# Exploring a minibinder's interface with an HNH homing endonuclease

The binder covered a stretch of an HNH homing endonuclease where strands and loops displayed aromatic side chains among lysines and arginines. The starting design, an 82-residue minibinder, met this surface mainly with its own loops and strands.

Target: MIEIWKDIPNFEGIYQISNTGKVKSIERIVVCSDGQLKPVKERLISFGDNGHGYKFCYLWKNNKSYRHYIHRLVADAFVNNPNPKNYTEINHINSITYDNNYINLEWCNRSLNMKAAYKAGHRDNHKKIKYSNKPIFKYGK

Starting binder: QEEVDYEDLQLIEQYPLPPGPVLFQNEDTGDVYVALADEEGDLVNNPVKVNYDGLLRILASEDFDLEEFGKQINKEEILKLQ

All structures and binding effects described here were computed, not measured. Each variant was compared with the parent sequence, the best design up to that point, and its mutations were kept only if it became the new parent. Mutations always refer to the binder.

## 1. Y6N+P18Q

Both positions lay in binder loops. Tyr6 rested against the target's Trp60 and Asn63, while Pro18 grazed its Asp49. Per the model, Y6N+P18Q probably impaired recognition severely. No reliable complex emerged. Asparagine lacks tyrosine's broad ring, so lost packing was a plausible cause, though removing the proline could also have loosened its loop.

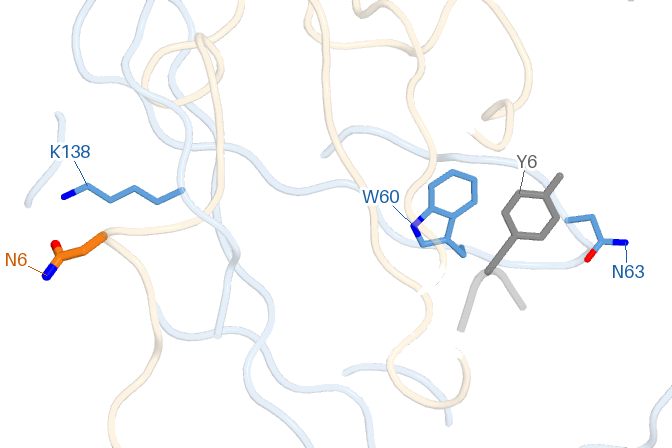
Y6N laid onto the parent's pose near the target's Trp60, Asn63 and Lys138, with the old side chain gray, the new one orange and target residues blue. Only one of the repeated predictions is pictured each time, with dashes for its possible hydrogen bonds; some don't hold up in repeat predictions, and the text doesn't count them.

## 2. D8Y+L17K+L43F+L59Q

The binder's Asp8 formed salt bridges with the target's Lys38 and Arg43. Leu17 touched the target's Gly51 and Tyr131, Leu43 its Tyr58, Trp60 and Ser65, and helical Leu59 its Phe137. Carrying these mutations, the binder was predicted to attach far less firmly. The model could not place it with confidence. Lost charge pairing and altered hydrophobic packing may both have contributed.

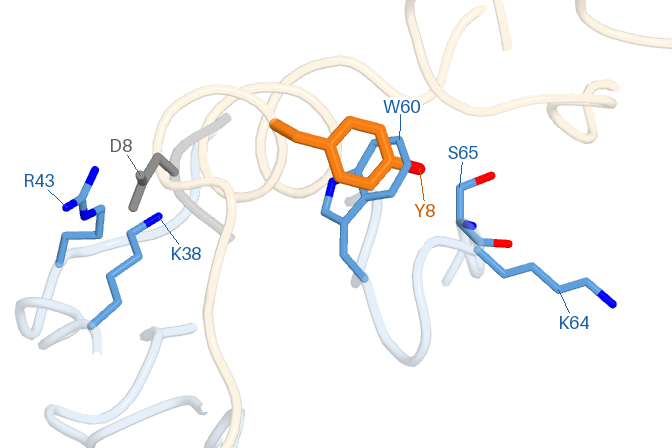
D8Y laid onto the parent's pose, with the target's Lys38, Arg43 and Trp60.

## 3. Y15R+G41E

In the binder's loops, Tyr15 lay along the target's Asn133 to Pro135 and hydrogen-bonded to the Asn133 backbone, while Gly41 bonded through its backbone to the target's Tyr58. Relative to the parent sequence, Y15R+G41E was predicted to benefit binding, and it became the new parent.

Arg15 bonded to the target's Ser132 backbone. Glu41 kept the Tyr58 bond and added packing against the target's Phe56 and Arg67. A long acidic side chain plausibly suited this aromatic, basic patch, though either mutation could have supplied the gain.

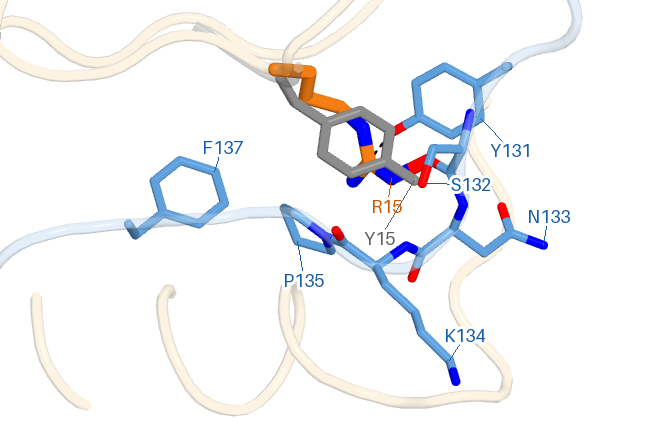
Y15R beside the target's Tyr131 to Pro135 and Phe137.

## 4. E7Q+L11Y+E13R+Q25A

The binder's Glu7 paired with the target's Lys38 and touched its Val40. Leu11, in the first strand, contacted the target's Ser46 backbone-side and lay against its Tyr58. Glu13 and Gln25 only skimmed the target. Introduced into the parent sequence, these mutations produced a large predicted loss in binding.

The binder shifted, and Gln7 turned to the target's Arg28 and Trp60. Tyr11 preserved the old contacts, while Arg13 and Ala25 made no lasting ones. Removing acids and adding arginine probably suited this basic surface poorly.

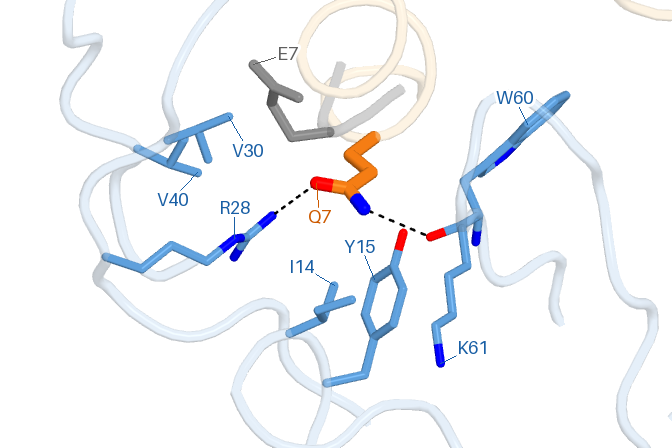
E7Q with target residues including Arg28, Val40 and Trp60.

## 5. D8L+R15S+E27V+L43F

The binder's Asp8 and Glu27 both paired with the target's Arg43, and Asp8 also with its Lys38. Arg15 bonded to the target's Ser132, and Leu43 sat against its Tyr58, Trp60 and Ser65. In the predictions, this set fell far short of the parent sequence. No trustworthy arrangement was found. As in variant 2, loss of Asp8 came with L43F, so missing charge and added bulk could not be told apart.

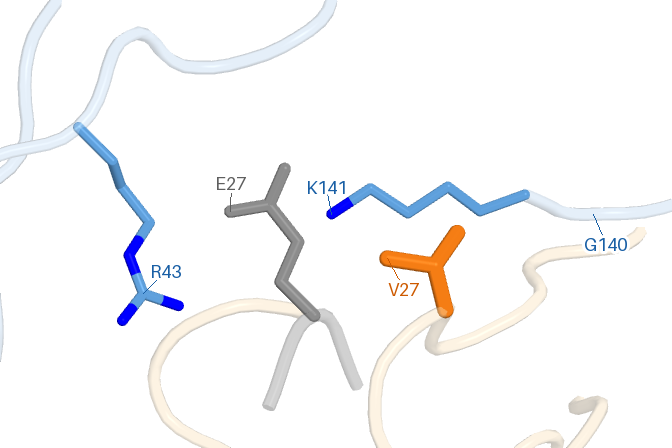
E27V laid onto the parent's pose, with the target's Arg43, Gly140 and Lys141.

## 6. Q10V+E13Q+L17K+E27Y

Gln10, in the binder's first strand, hydrogen-bonded to the target's Leu44 and Ser46. Glu27 paired with the target's Arg43, while Glu13 and Leu17 made glancing contacts. The mutations appeared detrimental to binding in the model.

Val10 could not make side-chain hydrogen bonds, Tyr27 leaned on the target's Arg43 without a salt bridge, and Gln13 and Lys17 found no steady partner. The binder moved, its Glu7 trading the target's Lys38 for Arg28. Lost polar anchoring was a likely reason.

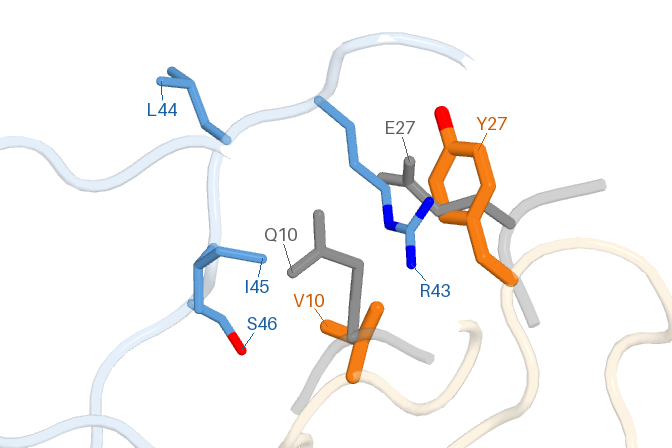
Q10V and E27Y beside the target's Arg43 to Ser46.

## 7. E13L+L17M

The binder's Glu13 brushed the target's Phe137 and Lys138, and Leu17 its Asn50 and Gly51. Per the model, E13L+L17M probably enhanced recognition, and it was carried forward. Leu13 settled against the target's Phe137, and Met17 against its Gly51 and His52. Leucine suits an aromatic face, and flexible methionine may have fitted the target's loop more closely.

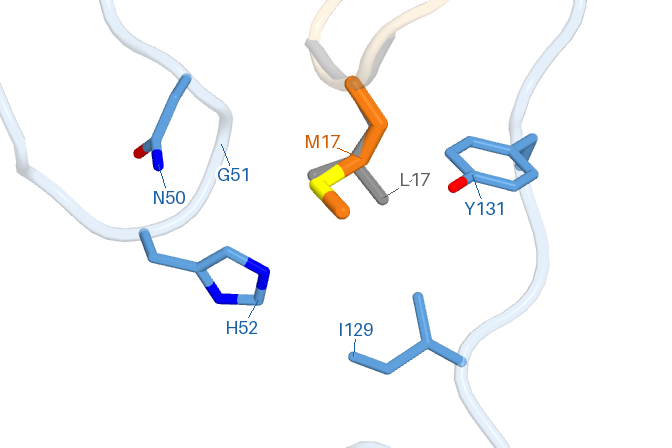
L17M near the target's Asn50, Gly51, His52 and Tyr131.

## 8. L13E+P18M+N45T+D53E

The binder's Leu13 lay on the target's Phe137 and Pro18 skimmed its Asn50. Asn45 and helical Asp53 had no regular partners. With these mutations, the binder was expected to attach more firmly, and this became the parent sequence.

Of the new residues, only Thr45 reached the target, lightly, at Tyr139. Elsewhere, Leu9 gained packing on the target's Trp60 and Glu41 a hydrogen bond to its Tyr69, while Met17 lost its packing on the target's His52. The mutated residues' contacts did not explain the gain, but Leu13 was evidently dispensable here.

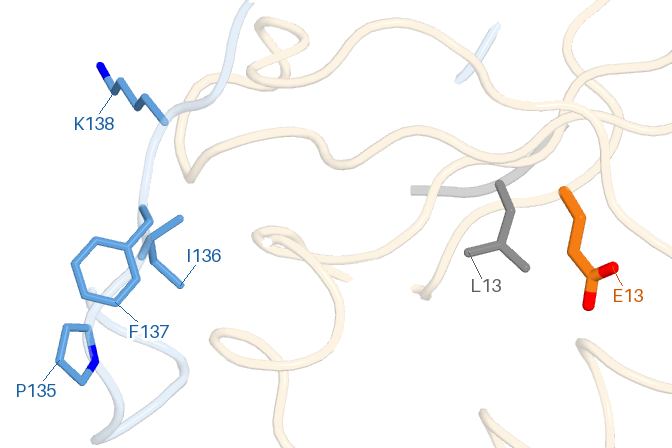
L13E beside the target's Pro135 to Lys138.

## 9. E27L+E41Q

The binder's Glu27 paired with the target's Arg43. Glu41 nestled against the target's Asn50, Phe56 and Arg67 and bonded to its Tyr58 and Tyr69. Relative to the parent sequence, E27L+E41Q was predicted to be highly detrimental to binding.

Leu27 still touched the target's Arg43, but Gln41 retained only the backbone bond to its Tyr58. The binder shifted, pulling Leu43 off its aromatic partners. Since glutamine is close to glutamate in size, the results suggested that charge mattered at one or both sites.

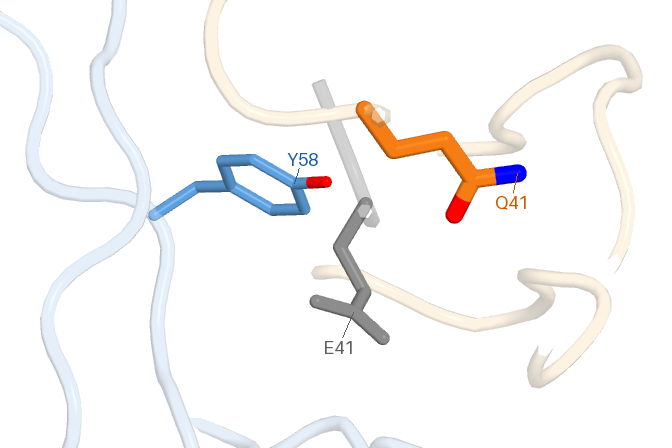
E41Q near the target's Tyr58, with the old binder laid onto the new pose.

## 10. V44D+D65E

The binder's Val44 lightly touched the target's Lys138 to Gly140, and Asp65 lay in a loop with no steady contact. Introducing V44D+D65E produced a large computed loss in binding. Neither new residue engaged the target, and in the shifted complex Glu41 left the target's Asn50 and Phe56. A charge at position 44 may have disturbed the binder loop carrying Glu41 and Leu43.

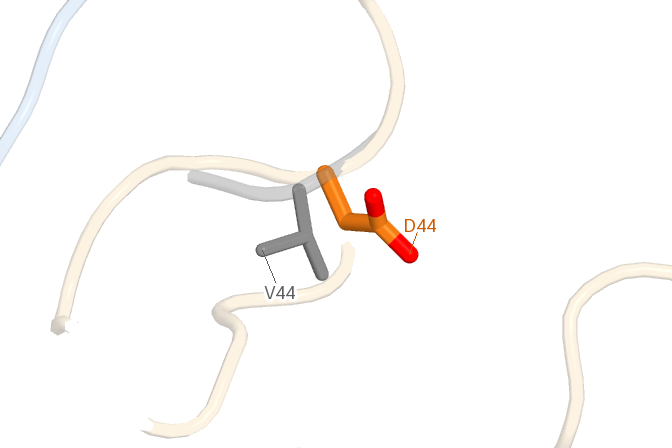
V44D with the old binder laid onto the new pose, where no target residue was close enough to draw.

## 11. E41D+N46D

The binder's Glu41 reached the target's Asn50, Phe56, Tyr58, Arg67 and Tyr69, while Asn46 grazed its Gly140 and Lys141. This pair underperformed the parent sequence in predicted binding.

The binder moved, and Asp46 had no steady partner. Asp41 kept the target's Phe56 and Tyr58 and paired with its Lys128, but lost the other contacts. Aspartate preserved the charge yet was probably too short.

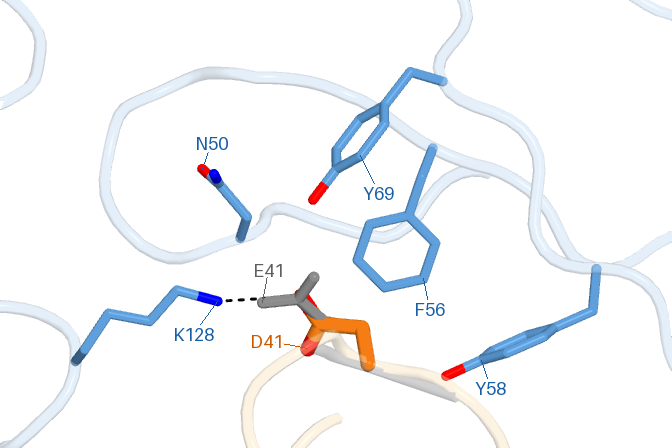
E41D among the target's Asn50, Phe56, Tyr58, Tyr69 and Lys128, with the old binder laid onto the new pose.

## 12. Y6T+F24L

The binder's Tyr6 and, from its second strand, Phe24 both pressed on the target's Trp60. They also touched its Asn63 and Tyr58, respectively. In the model, Y6T+F24L appeared severely detrimental to binding. No dependable complex was obtained, perhaps because the smaller side chains could not cover the target's aromatic rings.

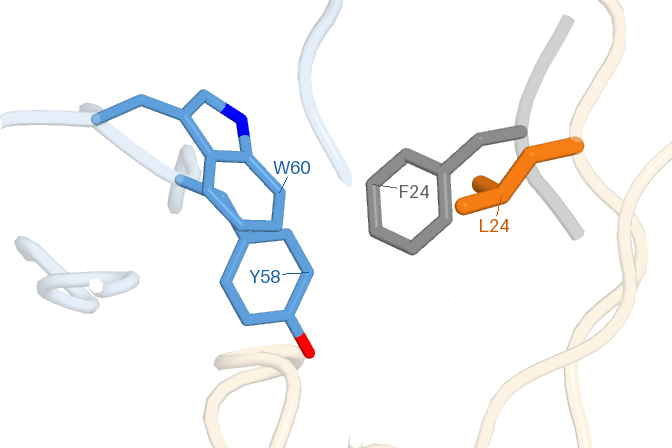
F24L laid onto the parent's pose, with the target's Tyr58 and Trp60.

## 13. Y6A+E7A+M17L+L43D

The binder's Tyr6 and Leu43 both met the target's Trp60, Glu7 paired with its Lys38, and Met17 skimmed its Asn50 to His52. Per the model, these mutations probably impaired recognition greatly.

Ala6 still touched the target's Trp60, but Ala7 made only faint contacts, Leu17 no steady ones, and Asp43 moved to the target's Tyr66. The displaced binder also lost salt bridges from Asp5 and Asp8. Hydrophobic packing and charge pairing probably suffered together.

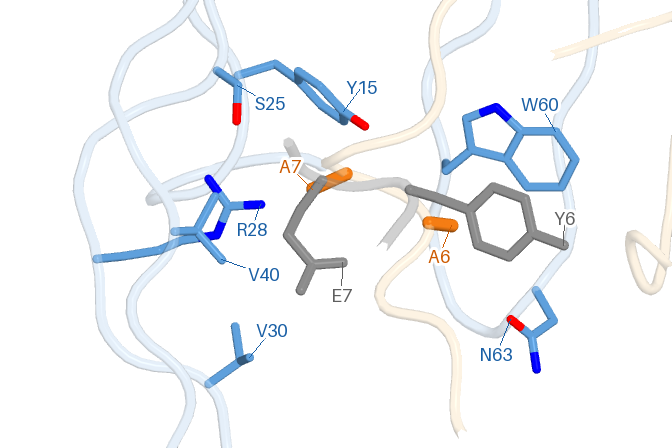
E7A and Y6A with target residues including Arg28, Val40, Trp60 and Asn63.

## 14. Q10W+P16S+N46Q+N74W

The binder's Gln10 bonded to the target's Leu44 and Ser46, whereas Pro16, Asn46 and helical Asn74 made only passing contact. Carrying this set, the binder was predicted to attach much less firmly. Its position could not be modelled reliably. Bulky tryptophan probably could not reproduce Gln10's hydrogen bonds, although the other mutations may have contributed.

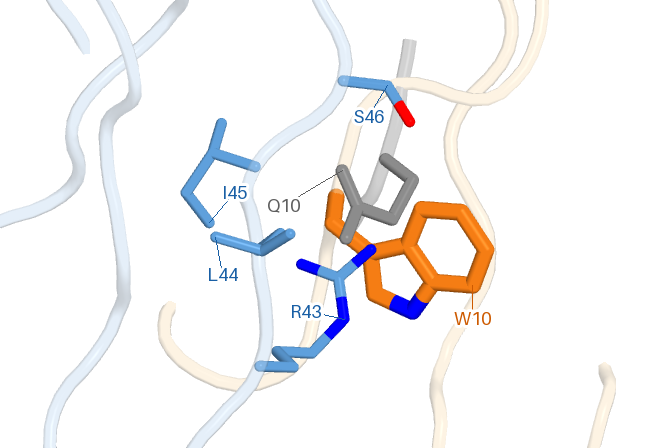
Q10W beside the target's Arg43 to Ser46.

## 15. E41D+V44E

The binder's Glu41 spanned the target patch around Phe56, and Val44 brushed the target's Lys138 to Gly140. Relative to the parent sequence, E41D+V44E was predicted to harm binding.

In a shifted complex, Asp41 held only the target's Phe56 and Tyr58, Glu44 had no steady partner, and Leu9 left the target's Trp60. This echoed variant 11 and again suggested that reach mattered at position 41.

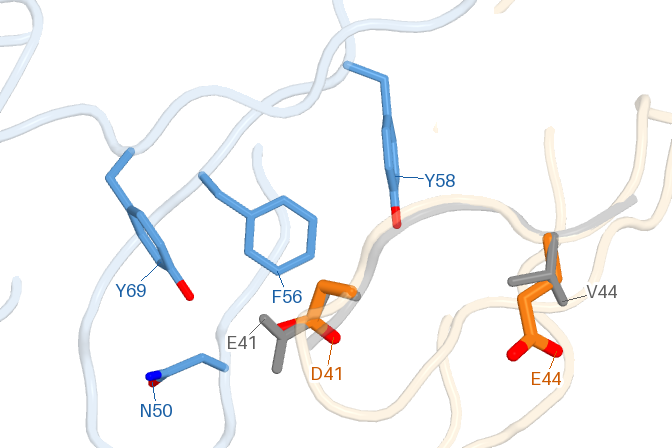
E41D and V44E with the target's Asn50, Phe56, Tyr58 and Tyr69, the old binder laid onto the new pose.

## 16. M17R+L43I+T45D+E62D

The binder's Leu43 rested on the target's Tyr58, Trp60 and Ser65. Met17 and Thr45 touched the target only lightly, and Glu62 had no regular partner. Introduced into the parent sequence, these mutations produced a large predicted loss in binding.

Ile43 kept leucine's partners and added a backbone bond to the target's Ser65, while the other new residues made no steady contact. However, the binder shifted and Glu41 lost the target's Asn50 and Phe56. Isoleucine's branching or the new charge at position 45 may have reshaped the loop.

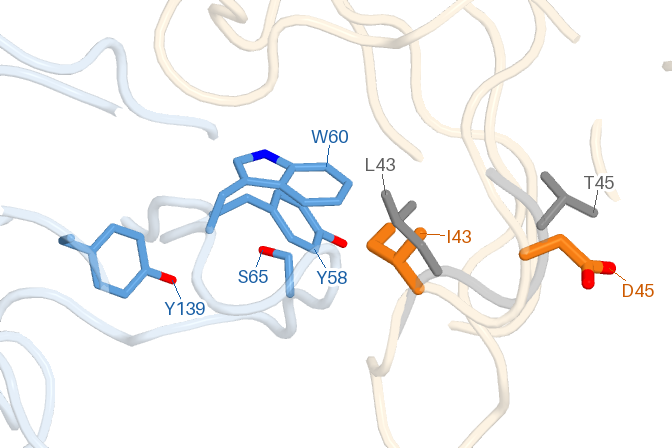
L43I and T45D with the target's Tyr58, Trp60, Ser65 and Tyr139.

## What this target wants from a binder

Variant 8 was the best overall, with a confidently modelled interface and far better predicted binding than the start. It carried Y15R+L17M+P18M+G41E+N45T+D53E.

Final binder: QEEVDYEDLQLIEQRPMMPGPVLFQNEDTGDVYVALADEEEDLVTNPVKVNYEGLLRILASEDFDLEEFGKQINKEEILKLQ

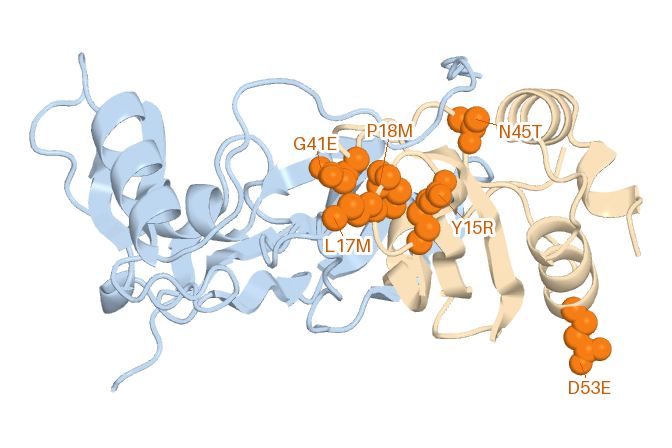
The final complex, with the target pale blue, the binder pale orange and side chains that differ from the start as orange spheres.

No mutation was tested alone, so preferences at individual positions remained inferences. The predictions favored aromatic Tyr6 and Phe24 and aliphatic Leu9, Leu11 and Leu43 over the target's Tyr58 and Trp60. Around that patch they favored acids: Asp5, Glu7, Asp8, Glu27 and Asp28 facing the target's Lys38 and Arg43, and Asp42 facing its Arg67. Gln10 supplied hydrogen bonds to the target's Leu44 and Ser46, and position 41 was best served by glutamate, which combined charge with reach.

The predictions argued against shrinking the binder's aromatics, neutralizing its interface acids, or replacing Gln10 or Leu43. They also disfavored variants that put acids at binder positions 44 to 46, suggesting that even on this basic surface, negative charge helped only where it was well placed.